# Fitting a minibinder to integration host factor subunit alpha

The surface covered by this binder runs across a helical stretch of the target, the loops on either side and the start of a strand, mixing nonpolar side chains with charged ones. The target is integration host factor subunit alpha from an unclassified Ackermannviridae virus, and the binder was an 81-residue helical miniprotein.

Target sequence: MDKQTFVKAIAEKTGLTQTGVEAFLKAQTEVIHEVVAAGDEVKVAGIKISTKDVAERAYPIPGKPGETKTVPAHRAPKLTVLQALKDAAK

Starting binder: GSEDFEEVRKLLRLFRFQAEEELREAKSPKEAARVIRIYILIARRLQRQFGGEDSPEVREAFESLLAKLEALLELVERESQ

Co-folded model of the target and the binder:
Amino acid sequence: MDKQTFVKAIAEKTGLTQTGVEAFLKAQTEVIHEVVAAGDEVKVAGIKISTKDVAERAYPIPGKPGETKTVPAHRAPKLTVLQALKDAAK
Amino acid sequence: GSEDFEEVRKLLRLFRFQAEEELREAKSPKEAARVIRIYILIARRLQRQFGGEDSPEVREAFESLLAKLEALLELVERESQ
């Protein structure tokens, strides 16, 4: 299912225009990104969206023996599937 | 126009439905407060997009919603302490 078909399905269920649905989903996405960027978490659609800390790590460079590339410590997104979504998939 | 206000009414119905569902799943006042803060942020973005100065009904709808959410947040935060 592509995004346009998903938007149309919501519009049919809610009575909104597709433009109205797109505006709501855009606002929701922007807020999720802000929350995650602040290191907080949000639950939506049966998913918990949060962050995890990833330690600095050095990787060997293919074709260059004894040389490494360092990836500095950073935050990464973390997704946790909640029970309601697990149940929907059964 | 009246078409804009009707679209906002439907949008706030979707907003309310989603907020109420997430609040029902909150397992603590702390979790409920987190949900309310998220929906305040969503409401402010929708207000920016739809709360044109030329529609006092739309402006009042968003202001009333935000006032209610902020009052509820304060109540819930008191319970989480």

All structures and binding outcomes here were computed from models of the complex, not measured. A script chose the edits, and each round was compared with the current lead, the best design up to that point. Edits always refer to binder residues.

## Round 1: E7D+R34E

E7D shortened an acidic side chain in helix 1, and R34E reversed a charge in helix 2. The starting design had no reliable placement on the target, so neither old residue had assignable contacts. Compared with that design, the variant showed a loss of predicted affinity. Its placement was also uncertain, leaving the cause open.

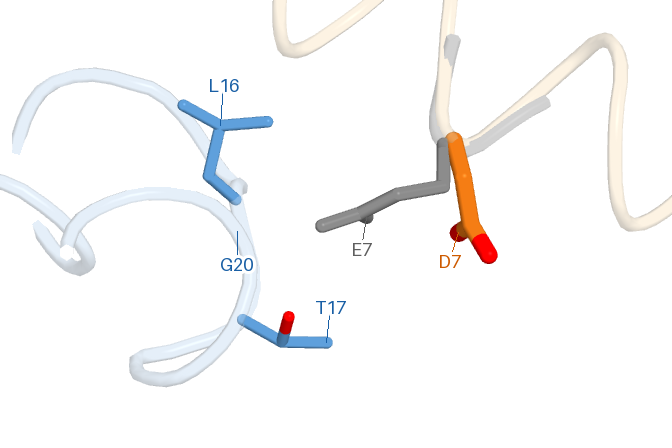
E7D near target L16, T17 and G20, with the old side chain gray, the new one orange and target residues blue. In every panel, a dashed line is a polar contact in that particular model; only those that persist from model to model count as bonds in the text.

## Round 2: R34E

The charge reversal was next made alone, at an arginine whose partners were still unknown. Predicted binding after R34E was weaker. No dependable pose emerged, but this edit was evidently enough to do harm. One possibility is that position 34 faces acidic target residues, which would favor arginine over glutamate.

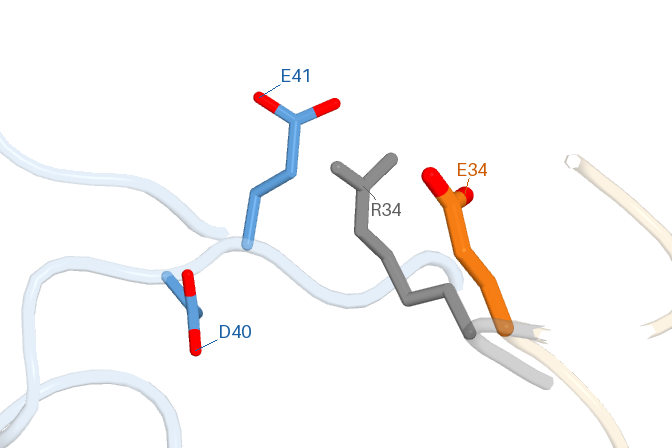
R34E beside target D40 and E41.

## Round 3: R13N+R45Y

Two arginines without established contacts became neutral: asparagine in helix 1 and tyrosine in helix 2. The pair made the binder less sticky in the prediction. The complex stayed unresolved, so the loss could not be traced to either site.

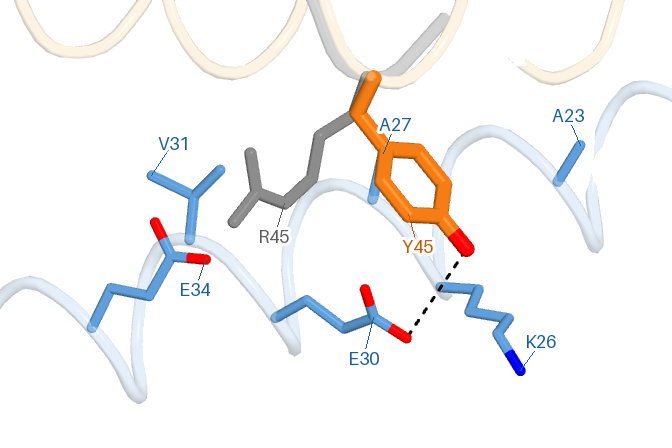
R45Y with target A23, K26, A27, E30, V31 and E34.

## Round 4: L11A+F15I+R34F

Two nonpolar side chains in helix 1 shrank, and R34 became aromatic; none had known partners. The computed result was a regression from the current lead. Again there was no trustworthy pose. Losing nonpolar bulk or the charge at 34 might each have mattered.

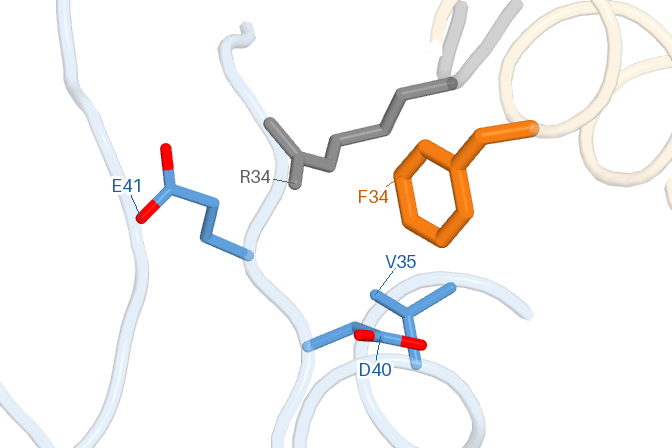
R34F near target V35, D40 and E41.

## Round 5: Q18K

Q18, a helix 1 residue with no contacts yet defined, became a positively charged lysine. The edit seemed about neutral for predicted binding. The binder's position remained uncertain, and the starting design stayed the current lead.

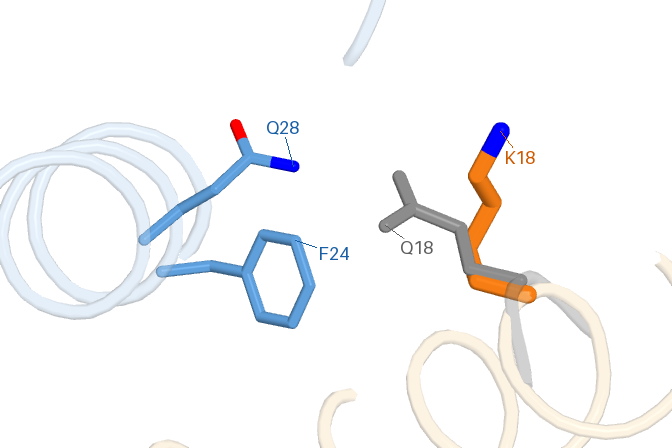
Q18K beside target F24 and Q28.

## Round 6: Q18H

The same glutamine was replaced by histidine. Relative to the current lead, this binder lost predicted affinity. No reliable contacts explained why, though a rigid ring may fit here less easily than flexible glutamine or lysine.

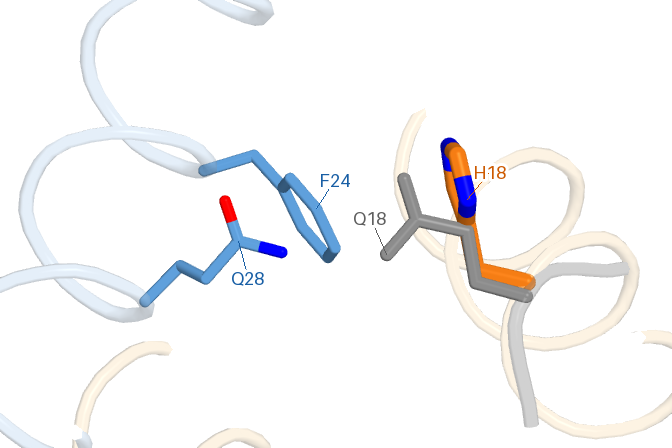
Q18H beside target F24 and Q28.

## Round 7: E3A+R45K

E3A removed a charge near the start of helix 1, while R45K kept one in helix 2 on a slimmer side chain. Neither old residue had been reliably located against the target. Predicted binding was stronger, and the variant became the current lead.

The model now settled on a pose. K45 lay against target A27, E30 and V31 and formed salt bridges with E30 and E34, while A3 made no consistent contact. Lysine plausibly suits this site because its carbon chain covers nonpolar surface while its tip reaches the acids. Neither edit was tested alone, however, so the credit stayed shared.

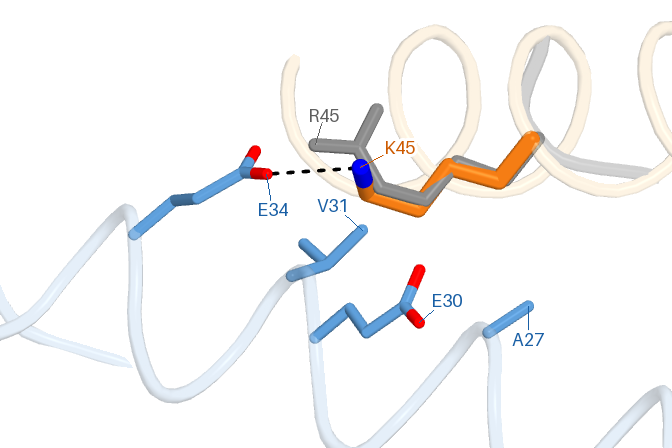
R45K with target A27, E30, V31 and E34.

## Round 8: L11F+L14E+Q18N

These edits changed successive turns of helix 1. Binder L11 had rested on target L16 and F24, L14 on target T14 and F24, and Q18 on F24. Together the edits left the binder far less sticky in the model, and the defined pose was lost. Adding bulk, introducing a charge and shortening a side chain around one aromatic ring probably disrupted its packing, though their separate effects were unknown.

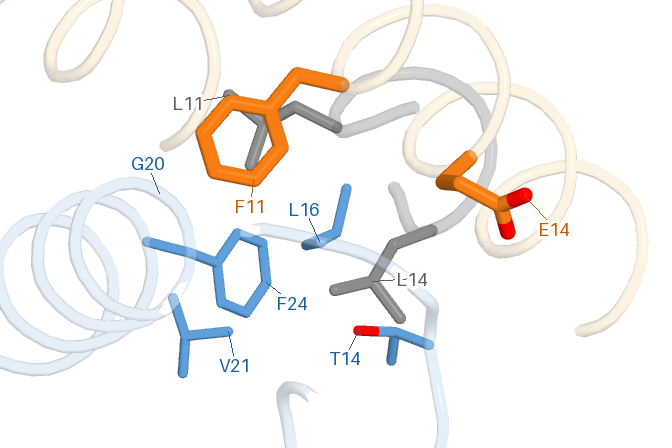
L11F and L14E among target T14, L16, G20, V21 and F24.

## Round 9: E22Q

E22 in helix 1, which only grazed target K43, became its neutral amide counterpart. This was a predicted improvement and was carried forward. Q22 formed a hydrogen bond to the backbone of K43. Glutamine can donate such a bond where charged glutamate cannot, which offered a tentative explanation.

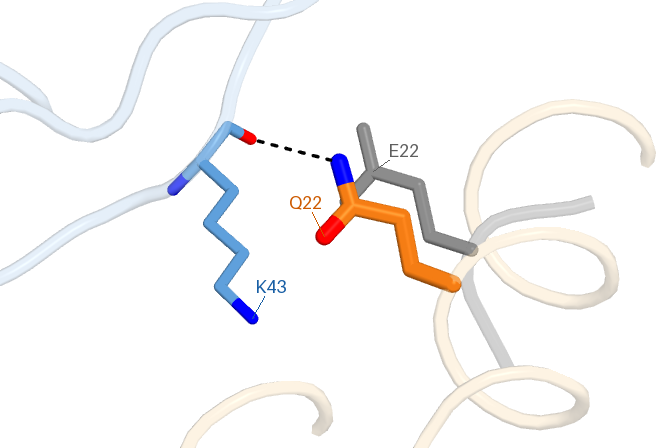
E22Q beside target K43.

## Round 10: L14I+L41R

Binder L14 had leaned on target F24, and L41 in helix 2 on target V31. The two edits seemed to hurt predicted binding. I14 touched target T14 and L16 instead of F24, R41 still met V31, and binder K10 lost its packing against L16. Either the shift in helix 1 or a charge beside nonpolar V31 could have been responsible.

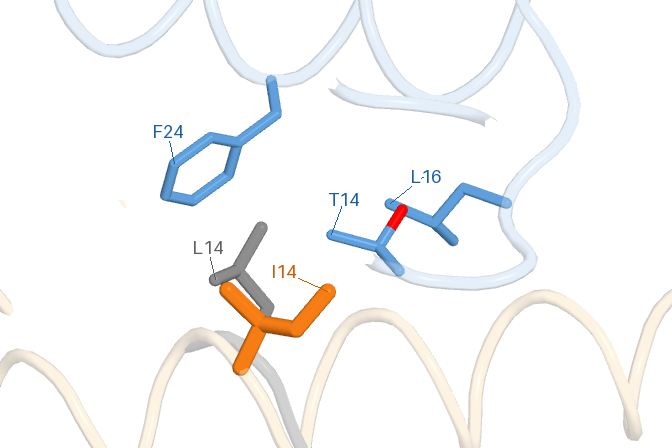
L14I with target T14, L16 and F24.

## Round 11: L14I

The isoleucine edit was then made alone, replacing the leucine that contacted target F24. Against the current lead, predicted affinity fell. I14 again met target T14 and L16 and left F24. Isoleucine branches closer to the backbone than leucine, and that shape probably reached the ring less well despite being similarly nonpolar.

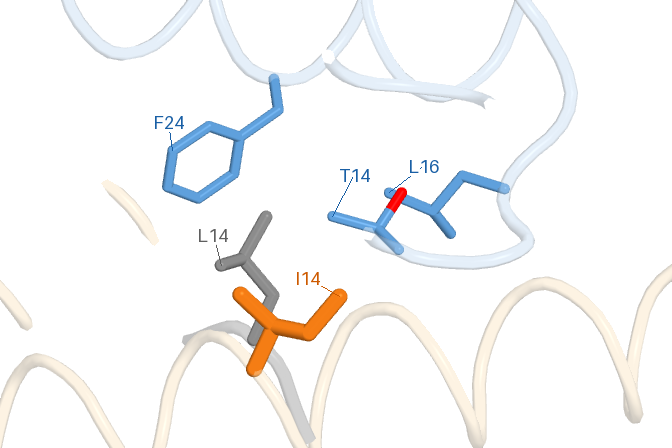
L14I, as a single edit, with target T14, L16 and F24.

## Round 12: A32K

A32 in helix 2, which had no persistent contact with the target, became lysine. Modelled binding was stronger, and this design became the current lead. K32 made no lasting contact either, so the interface did not explain the gain. An effect on the binder's fold or overall charge was possible.

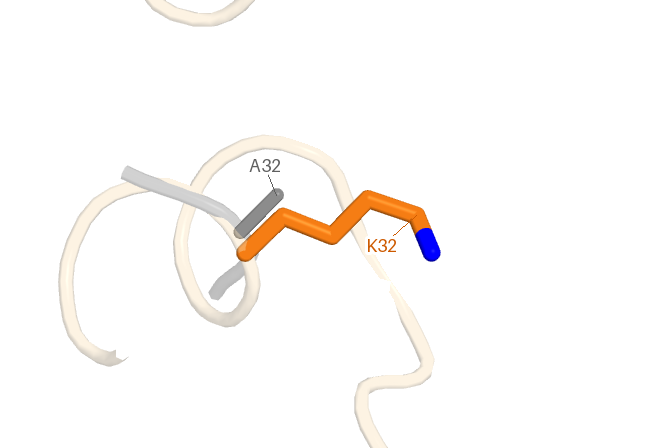
A32K, with no target residue close enough to be drawn.

## Round 13: E7D+F15V+Y50 substitution (F50Y)

Binder E7 had packed against target L16 and T17, with hydrogen bonds to the side chain and backbone of T17. Binder F15 had touched target F24, and F50 in helix 2 had touched A23. E7D+F15V+F50Y made the binder stickier in the prediction, and all three edits were kept.

D7 only brushed L16 and T17, V15 still met F24, and Y50 skimmed G20 and A23. Binder L46 gained packing against A23, and Q49 a hydrogen bond to its backbone. Meanwhile binder K10 and L14 lost contact with target G15 and T14, respectively, and Q18 lost a hydrogen bond to target Q28. Helix 2 may have seated better, but no single edit could be credited.

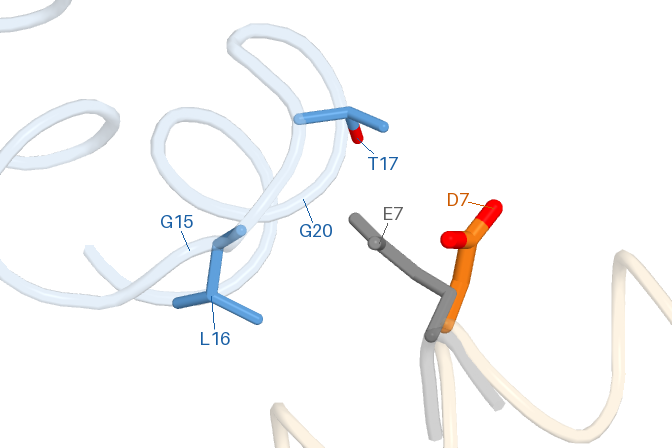
E7D with target G15, L16, T17 and G20.

## Round 14: Q22E

This edit restored glutamate where Q22 had been hydrogen-bonding to the backbone of target K43. Predicted binding was about the same, and the current lead kept Q22. E22 made only glancing contact with K43, while target F24 gained binder I42 as a partner and lost L14. The hydrogen bond therefore looked dispensable in this background, which tempers the explanation from round 9.

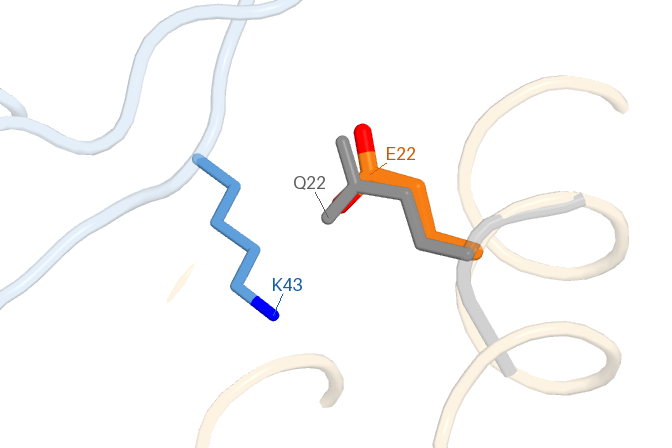
Q22E beside target K43.

## Round 15: D4V+Q49V+L65D

Binder Q49 had packed against target A23 and hydrogen-bonded to its backbone. D4 in helix 1 and L65 in helix 3 had no regular target partners. The combination seemed to help predicted binding and became the current lead.

V49 only grazed A23, and V4 and D65 made no sustained contact. Binder D7, however, now packed against target T17 and hydrogen-bonded to its side chain and backbone. The gain may have come indirectly from that closer fit, although the responsible edit was not isolated.

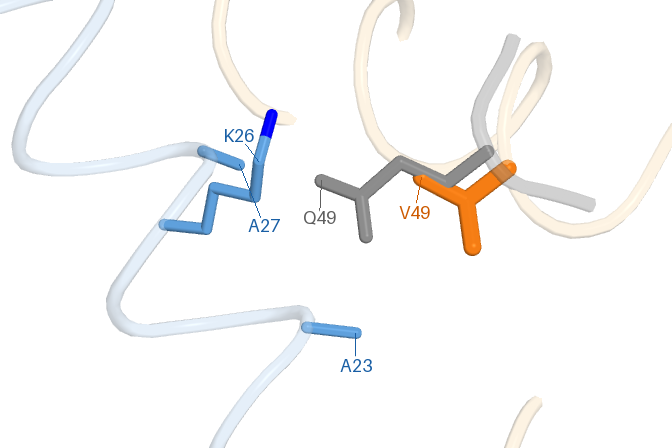
Q49V near target A23, K26 and A27.

## Round 16: L14I+D54M+L72M

Binder L14 had been in contact with target F24, whereas D54 in a loop and L72 in helix 3 had no stable target contacts. Compared with the current lead, the variant showed a large loss of predicted affinity and could no longer be placed reliably. L14I had already been unfavorable alone, but the methionines may have added to the damage, perhaps by disturbing the binder's fold.

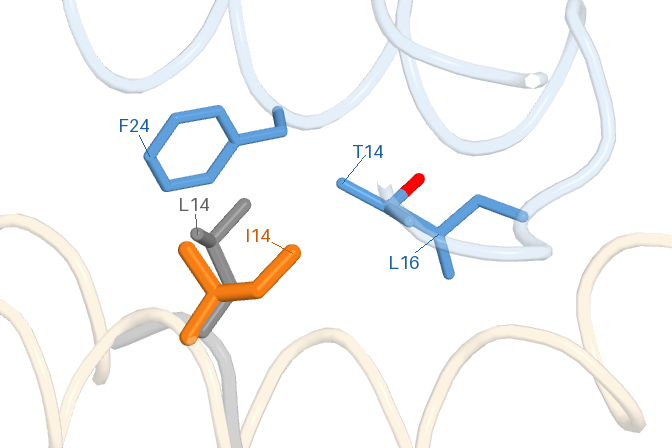
L14I with target T14, L16 and F24.

## What the target wants from a binder

The best design was the one from round 15, with a confidently modelled interface and far better predicted binding than the start. It carried E3A+D4V+E7D+F15V+E22Q+A32K+R45K+Q49V+F50Y+L65D.

Final binder: GSAVFEDVRKLLRLVRFQAEEQLREAKSPKEKARVIRIYILIARKLQRVYGGEDSPEVREAFESDLAKLEALLELVERESQ

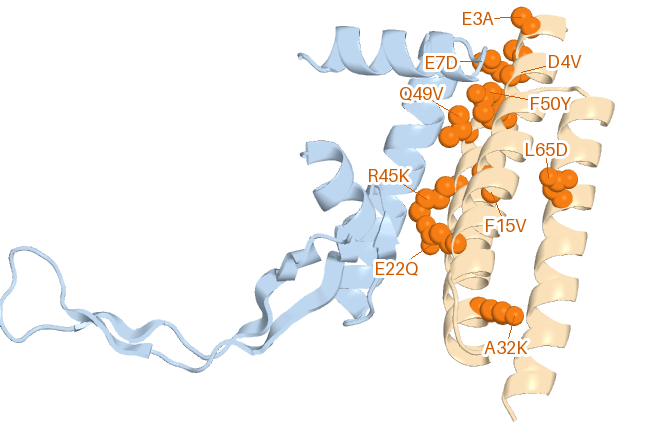
The final complex, with the target pale blue, the binder pale orange and side chains that differ from the start shown as orange spheres.

The predictions favor a nonpolar center built around target F24, surrounded by binder L11, L14, V15, I42 and L46 along with Q18. Shape matters here: leucine was preferred to isoleucine at 14, while valine served at 15. Helix 2 extends the patch, with L46 against target A23 and A27, L41 and I42 against V31, and I38 against V42.

At the edges, the predictions favor positive side chains facing the target's acids: K45 for E30 and E34, and R34 for D40 and E41. Polar groups complete the rim, with binder D7 hydrogen-bonding to target T17 and K10 to the backbone of G15. The bond from Q22 to the backbone of K43 appears optional.

The models argue against glutamate at 34, histidine at 18, isoleucine at 14, and reshaping several neighbors of target F24 at once.